How can a binder grip a patch of nonpolar side chains and exposed backbone that is ringed by positively charged lysines? That is the problem posed by this site, where helix meets strand on an EthD domain-containing protein from leotiomyceta.

Target sequence: MPAHVSVLYPRKAKFNMDYYLATHMPLVTKHWTQHGLKKYTVTQYDDPESPYSVGCVLEFESLEEFKKAGAAPEAKEVFADIDNFSNEKPSIVAGEVKEAKSTS

The starting design is an 85-residue minibinder: SEVERIVEKKKKELEERLKKGEPIGVLFMEVLDFKGTPAYEKIASFGKKLFKKADEKYLKIFEEAEKLYPQGNLYDVFSYIHKNQ

In silico complex, binder last:
Amino acid sequence: MPAHVSVLYPRKAKFNMDYYLATHMPLVTKHWTQHGLKKYTVTQYDDPESPYSVGCVLEFESLEEFKKAGAAPEAKEVFADIDNFSNEKPSIVAGEVKEAKSTS
Amino acid sequence: SEVERIVEKKKKELEERLKKGEPIGVLFMEVLDFKGTPAYEKIASFGKKLFKKADEKYLKIFEEAEKLYPQGNLYDVFSYIHKNQ
């Protein structure tokens, strides 16, 4: 079952989007494609009242693969890199996809 | 019983994977993934003994990760495991 992982950075974070896109996400891809990472989507939330300013949804082949990816030694580099673009820790929640449909 | 079959299968799996040199953090997550199931207490009790035997520090690291999991923010679990190995 595919899994979605939501990585959410709080509004108050000083967030470097250029670094995130150019350096952090390639690092994530480098380490986690072997663990079933299939795609990701980065979103900037512009409403100043939103509790989050930046989000990334990662799609994994399964929730088990994400949990292995997060615990594997190469993930240490991924989590350590966060300090290079955010002064606040993200919230990370993961779950099994129950439905995905395209509407037209 | 089905629970006992799952417990015995997982115990053997954990021992084999540890001997093969799989990363300890991955094995912690394999055990924690059973939280909330009938099998958890037996798997966790076995896992704690197994991890402690491998390195005494692993029991404390696992127990702290156990407290963090599941709290809805997996950042805390993964970050703790990586910072304290």
């Amino acid at each position: 079952m595919p899994a979605h992982v939501s990585v959410l950075y709080p509004r108050k974070a000083k967030f470097n989007m250029d670094y995130y896109l150019a350096t952090h996400m390639p690092l994530v891809t480098k380490h986690w494609t072997q663990h079933g990472l299939k795609k990701y989507t980065v979103t900037q939330y512009d409403d100043p009242e939103s509790p989050y300013s930046v989000g990334c949804v990662l799609e994994f082949e399964s929730l088990e693969e994400f949990k292995k990816a997060g615990a594997a030694p190469e993930a240490k580099e991924v989590f350590a890199d966060i300090d290079n673009f955010s002064n606040e820790k993200p919230s990370i929640v993961a779950g099994e996809v129950k439905e995905a449909k395209s509407t037209s | 019983s089905e629970v006992e079959r799952i417990v015995e299968k997982k115990k053997k799996e954990l021992e084999e994977r540890l001997k093969k040199g799989e990363p300890i953090g991955v094995l912690f997550m394999e055990v924690l993934d059973f939280k909330g199931t009938p099998a958890y207490e037996k798997i966790a009790s076995f896992g704690k003994k197994l991890f402690k035997k491998a390195d005494e520090k692993y029991l404390k690291i696992f127990e702290e990760a156990e407290k963090l999991y599941p709290q809805g923010n997996l950042y805390d679990v993964f970050s703790y495991i990586h910072k304290n190995q």

All structures and effects on binding described here come from computation, not from laboratory measurement. Each mutant is compared with its parent, the best design so far. Swaps are always in the binder, and target residues are identified as such.

Q: Leu74 touches target Ile92 and shares a backbone hydrogen bond with it. His82 bonds to the backbone of target Gly70 and rests against target Ala71, Ala75, Lys76 and Phe79. What do Leu74Ile and His82Tyr do?

A: The mutant ranks far lower, and no reliable bound structure emerges. Branching near the backbone at 74 or a larger ring at 82 may fit poorly.

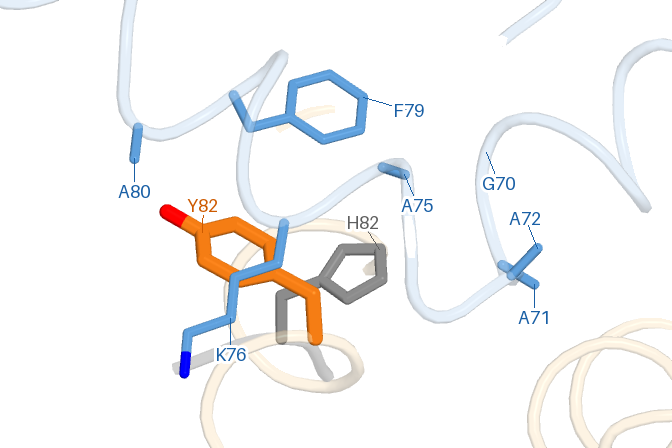
His82Tyr near target Gly70, Lys76 and Phe79, with the old side chain gray, the new one orange and target residues blue. The close-ups each come from a single predicted structure, whose polar contacts are dashed; the description keeps to bonds found in a majority of the models.

Q: Loop residue Asn73 touches target Ser91 and hydrogen-bonds to the backbone of target Pro90 and Ile92, beside Leu74. How does Asn73Val with Leu74Val fare?

A: Predicted affinity is far lower, and the binder's placement is uncertain. Valine cannot make asparagine's side-chain hydrogen bonds, a plausible cause, though shortening Leu74 may also matter.

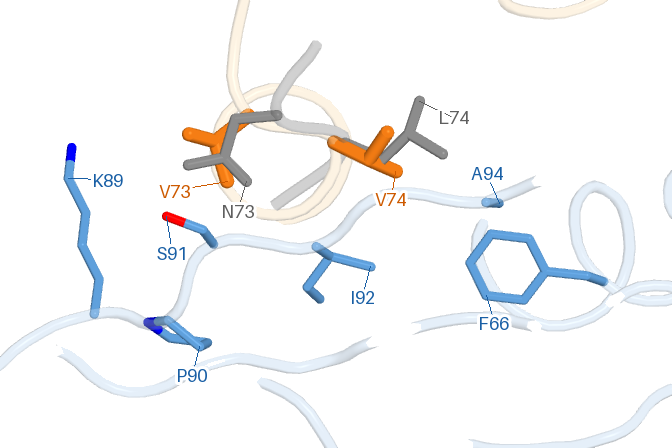
Asn73Val and Leu74Val beside target Pro90, Ser91 and Ile92.

Q: In helix 5, Tyr75 lies against target Phe79, Ile82, Lys89, Pro90 and Ile92, and Phe78 against target Phe66, Lys67, Gly70, Ala71 and Phe79. What follows from Tyr75His and Phe78His?

A: This pair ranks far lower, with no trustworthy model of the complex. Smaller, more polar rings probably cover this nonpolar surface poorly.

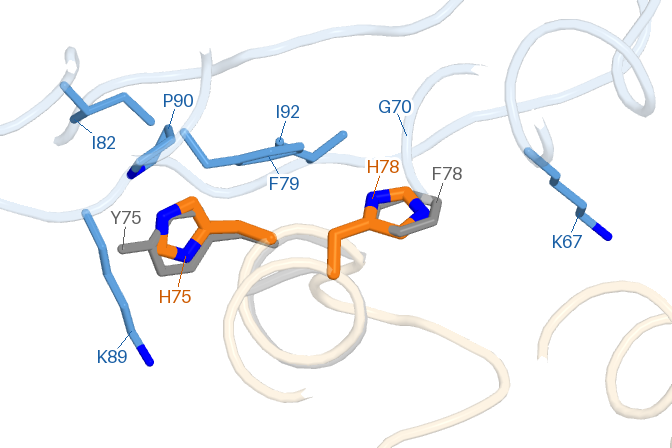
Tyr75His and Phe78His among target Lys67, Phe79, Ile82 and Ile92.

Q: Lys11 in helix 1 and Ala44 in helix 3 make no lasting contact with the target. What about Lys11Gln with Ala44Ser?

A: Predicted affinity is higher, so both swaps pass into the new parent. Neither new residue engages the target, and the contacts leave the gain unexplained.

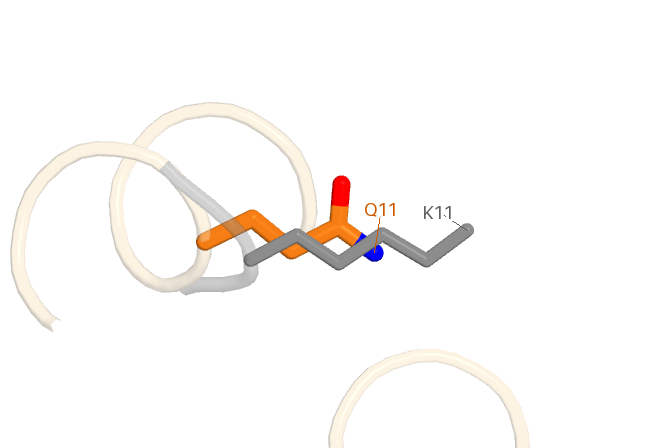
Lys11Gln, with no target residue near enough to draw.

Q: Asp33 in helix 2 forms a salt bridge with target Lys67, while Ala39 in helix 3 has no regular target partner. How do Asp33Asn and Ala39Glu compare with the parent?

A: They rank far lower. Asn33 still hydrogen-bonds to target Lys67, and Glu39 stays off the interface. Both swaps alter charge, and this mutant cannot separate their effects.

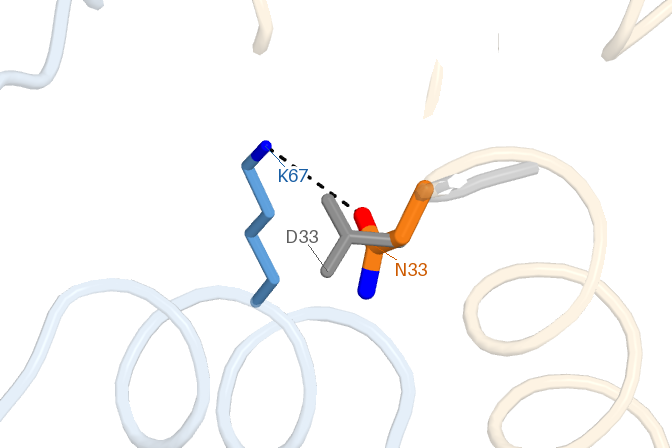
Asp33Asn beside target Lys67.

Q: Loop residue Gly72 grazes target Ile92 and Val93, and Leu74 sits on target Ile92. What happens with Gly72Ile and Leu74Met?

A: Predicted affinity is much lower. Yet Ile72 now leans on target Val93, Met74 keeps leucine's contacts, and binder Met29 reaches target Lys67. The contacts offer no explanation, though a branched residue might strain the loop.

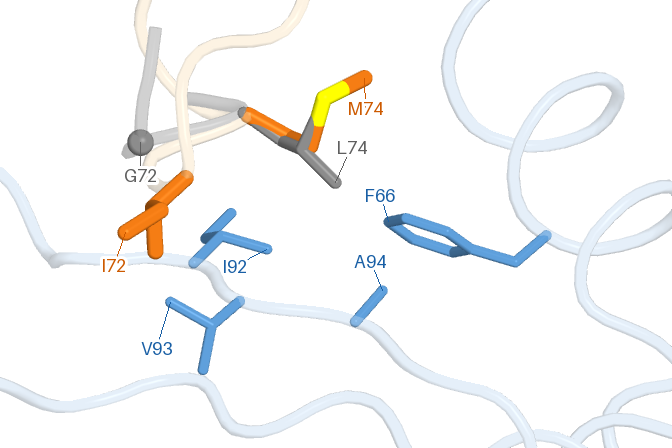
Gly72Ile and Leu74Met near target Phe66, Ile92 and Val93.

Q: Arg17 in helix 1 lies near the like charge of target Lys68, and His82 bonds to target Gly70. Where do Arg17Gln and His82Glu rank?

A: Lower than the parent. Gln17 has no target partner, while Glu82 bonds to the backbone of target Lys76 instead. Binder Glu30 and Gln85 gain contacts, but positions 26 and 82 both lose target Ala71. That rearrangement may outweigh any relief from repulsion.

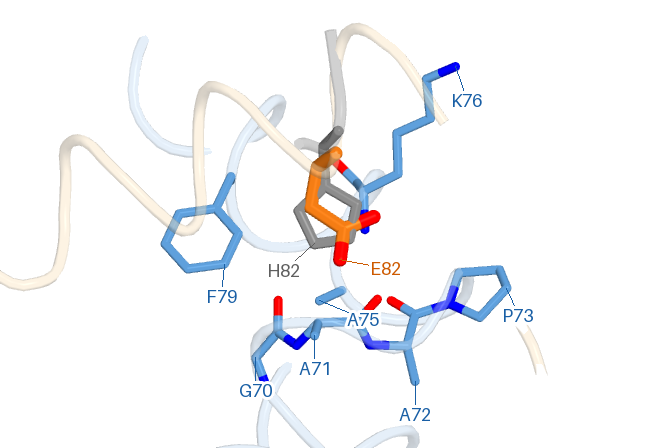
His82Glu near target Gly70, Ala75, Lys76 and Phe79.

Q: Loop residue Pro23 touches target Pro73, and Phe78 nestles by target Phe66 and Phe79. What do Pro23Met and Phe78Pro bring?

A: Far lower predicted affinity, with no dependable bound position. Proline at 78 removes an aromatic ring and probably distorts helix 5, although the swap at 23 may contribute.

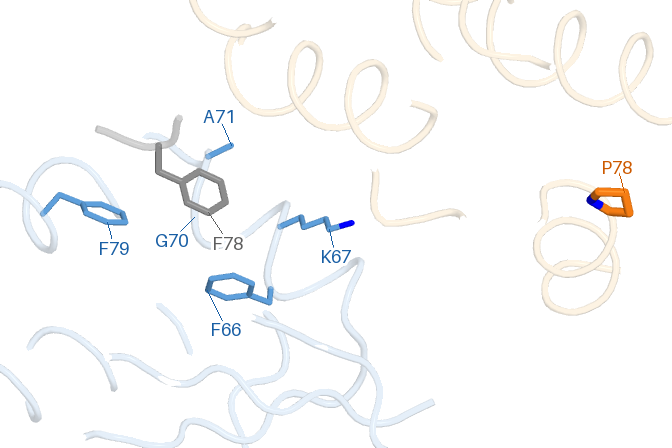
Phe78Pro, laid onto the parent's pose, near target Phe66, Ala71 and Phe79.

Q: Tyr69 in helix 4 hydrogen-bonds to target Lys67. What if Tyr69Asp accompanies Pro23Gln, at the contact with target Pro73?

A: The mutant ranks far lower. Gln23 still touches target Pro73, but Asp69 and Phe78 both lose target Lys67. Aspartate may be too short to reach that lysine, despite its complementary charge.

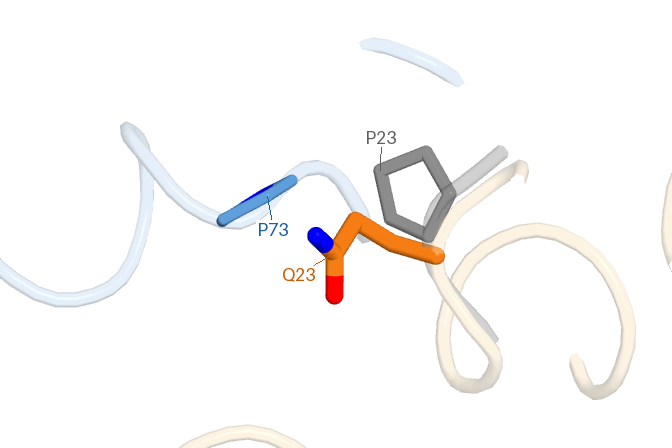
Pro23Gln beside target Pro73.

Q: Tyr75 covers the patch around target Ile82, and neighboring Asp76 forms a salt bridge with target Lys89. How do Tyr75Met and Asp76Ala perform?

A: Predicted affinity ends up far lower. Met75 retains most of the packing, but neither new residue holds target Lys89. Asn73 loses its bond to target Pro90, and target Lys67 touches Met29 instead of Phe78. Removing ring and charge together likely loosens this region.

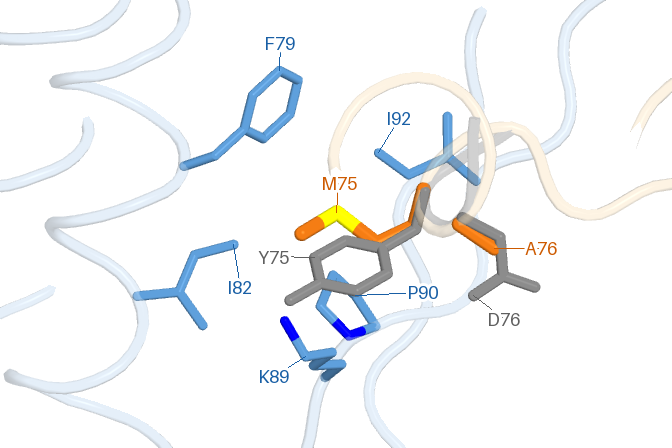
Tyr75Met and Asp76Ala near target Phe79, Ile82 and Lys89.

Q: Asn73 bonds to target Pro90 and Ile92, which Tyr75 also touches. What is the effect of Asn73Ser with Tyr75Phe?

A: This mutant ranks lower. Phe75 preserves tyrosine's packing, but Ser73 only brushes target Ile92, and Leu74 loses its backbone bond there. Serine seems too short to sustain the network, though the missing tyrosine hydroxyl could also count.

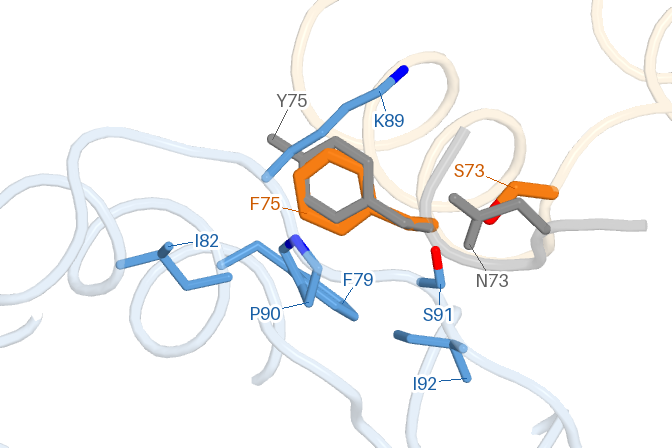
Asn73Ser and Tyr75Phe near target Phe79, Pro90 and Ile92.

Q: Tyr75 and Phe78 both press against target Phe79. What comes of Tyr75Phe with Phe78His?

A: Predicted affinity is far lower, and the complex cannot be modelled with confidence. Since Phe75 keeps its packing in the previous mutant, suspicion falls on the polar histidine at 78.

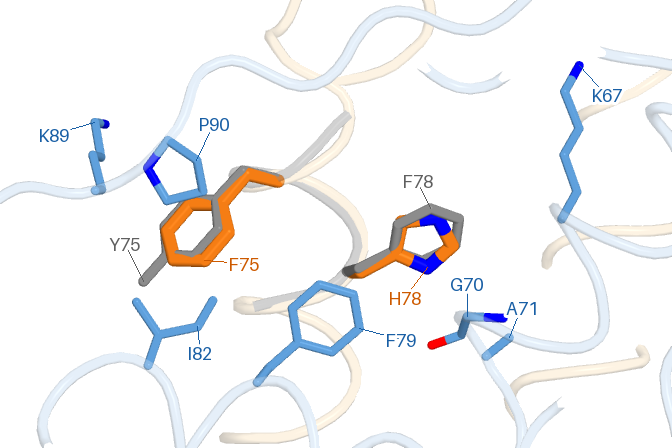
Tyr75Phe and Phe78His near target Ala71, Phe79 and Ile82.

Q: Gly72 skims target Ile92 and Val93, while His82 spans the stretch from target Gly70 to Phe79. How about Gly72Ser and His82Ser?

A: The ranking is about the same. Ser72 makes the same light touch, Ser82 keeps only target Ala75 and Lys76, and Tyr69 loses its bond to target Lys67. New contacts may compensate: binder Ser79 meets target Phe79, and binder Ile81 and Gln85 engage target Ala71.

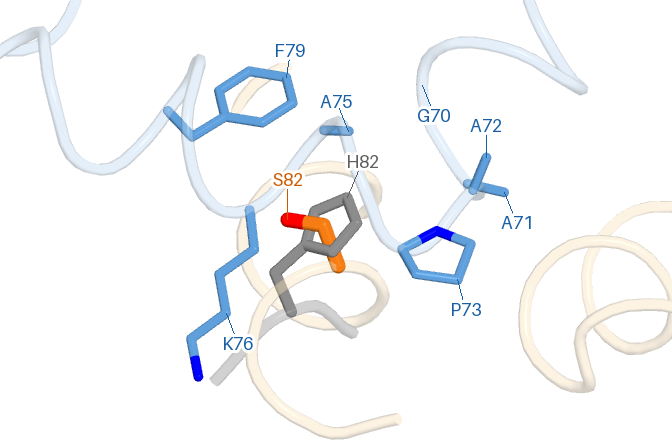
His82Ser near target Ala71, Ala75, Lys76 and Phe79.

Q: In helix 2, Ile24 has no persistent target contact, while Val26 rests on target Lys68, Ala71 and Ala72. What do Ile24Lys and Val26Leu do?

A: They lower predicted affinity. Lys24 only grazes target Gln34 and His35, and Leu26 loses valine's contacts. Leucine may be too large for this spot, though the added charge is another candidate.

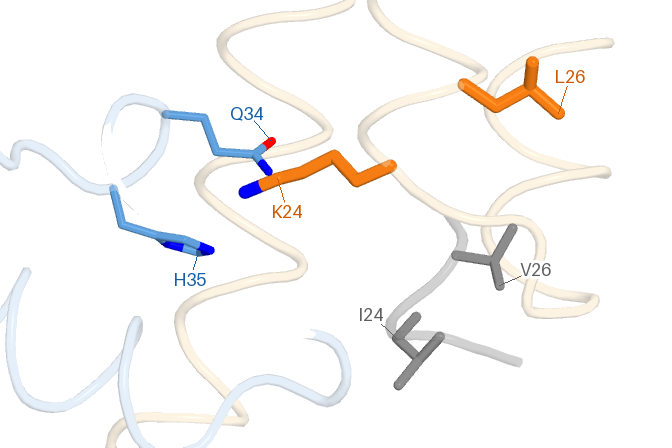
Ile24Lys and Val26Leu near target Gln34 and His35, with the parent laid onto the new pose.

Q: Neither Lys35, in a loop, nor Lys53, in helix 3, consistently touches the target. Where does Lys35Tyr with Lys53Glu land?

A: It ranks far higher and becomes the parent. Both new residues remain off the interface, so contacts do not account for this. Reduced positive charge might suit the lysine-rich site, or the binder's own fold might benefit.

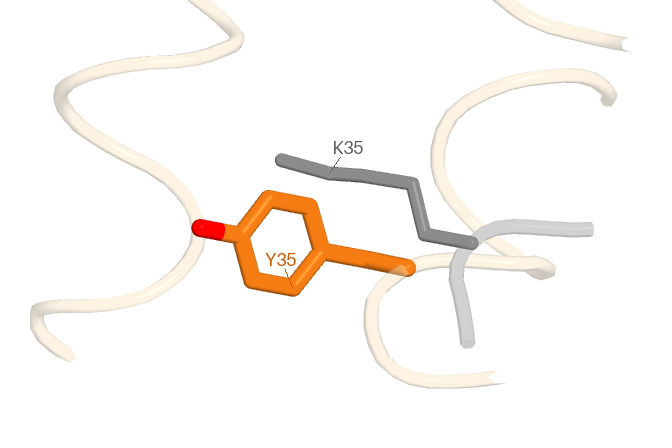
Lys35Tyr, with no target residue close enough to show.

Q: In this parent, Asp33 still pairs with target Lys67, and Ala39 lacks a target partner. What do Asp33Asn and Ala39Glu do here?

A: Predicted affinity is again far lower. The binder shifts, and neither new residue holds the target. Pro23 loses target Pro73 and Val26 loses target Lys68 and Ala71, while binder Asp55 and Tyr58 move onto that lysine. The swaps apparently disturb how helix 2 sits.

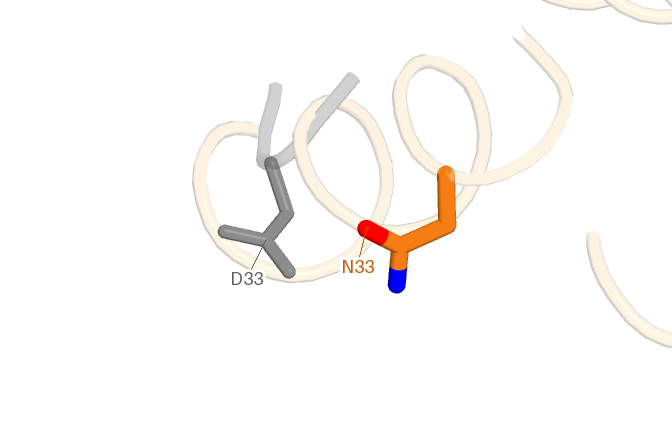
Asp33Asn, with the parent laid onto the new pose and no target residue near enough to draw.

Q: Ala54 in helix 3 also lies off the interface. What if Ala54Lys accompanies Asp33Asn, at the salt bridge to target Lys67?

A: Predicted affinity is essentially unchanged, and the parent stays. Asn33 hydrogen-bonds to target Lys67, and Lys54 finds no target partner. Unless Lys54 compensates, the salt bridge looks replaceable, which points to Ala39Glu in the earlier losses.

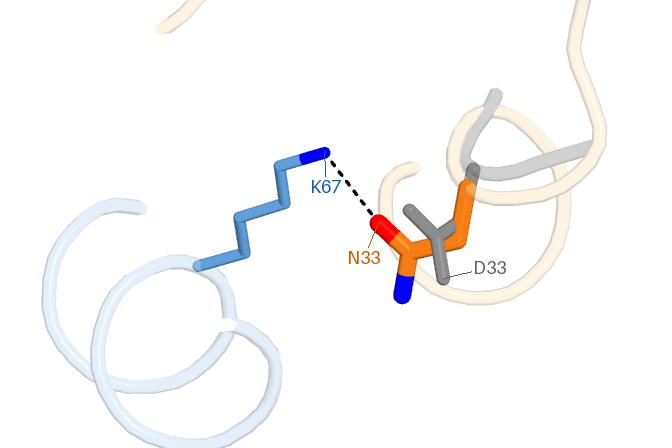
Asp33Asn next to target Lys67.

The best design carries Lys11Gln, Lys35Tyr, Ala44Ser and Lys53Glu, has a confidently modelled interface, and ranks far higher than the start: SEVERIVEKKQKELEERLKKGEPIGVLFMEVLDFYGTPAYEKISSFGKKLFKEADEKYLKIFEEAEKLYPQGNLYDVFSYIHKNQ

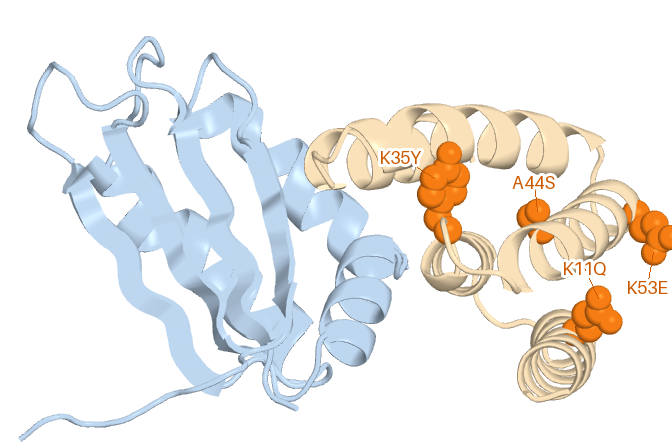
The final complex, with the target pale blue, the binder pale orange and side chains that differ from the start as orange spheres.

The predictions favor an interface carried by helix 5 and the loop before it. Asn73 and the backbone of Leu74 hydrogen-bond along the target's strand, large aromatic rings at 75 and 78 cover the nonpolar patch around target Phe79, and Asp76 pairs with target Lys89. Position 82 accepts histidine or, alongside Gly72Ser, serine. Beside this core, the favored design keeps Pro23 and a compact Val26 against the target, with aspartate or asparagine at 33 facing target Lys67.

Because the swaps come in pairs, individual blame is tentative. The predictions argue against histidine or proline at 78, replacing Asn73 or Leu74, isoleucine at 72, tyrosine or glutamate at 82, and acids at 39 or 69. They favor preserving the interface and making changes outside it, where both gains involve replacing binder lysines.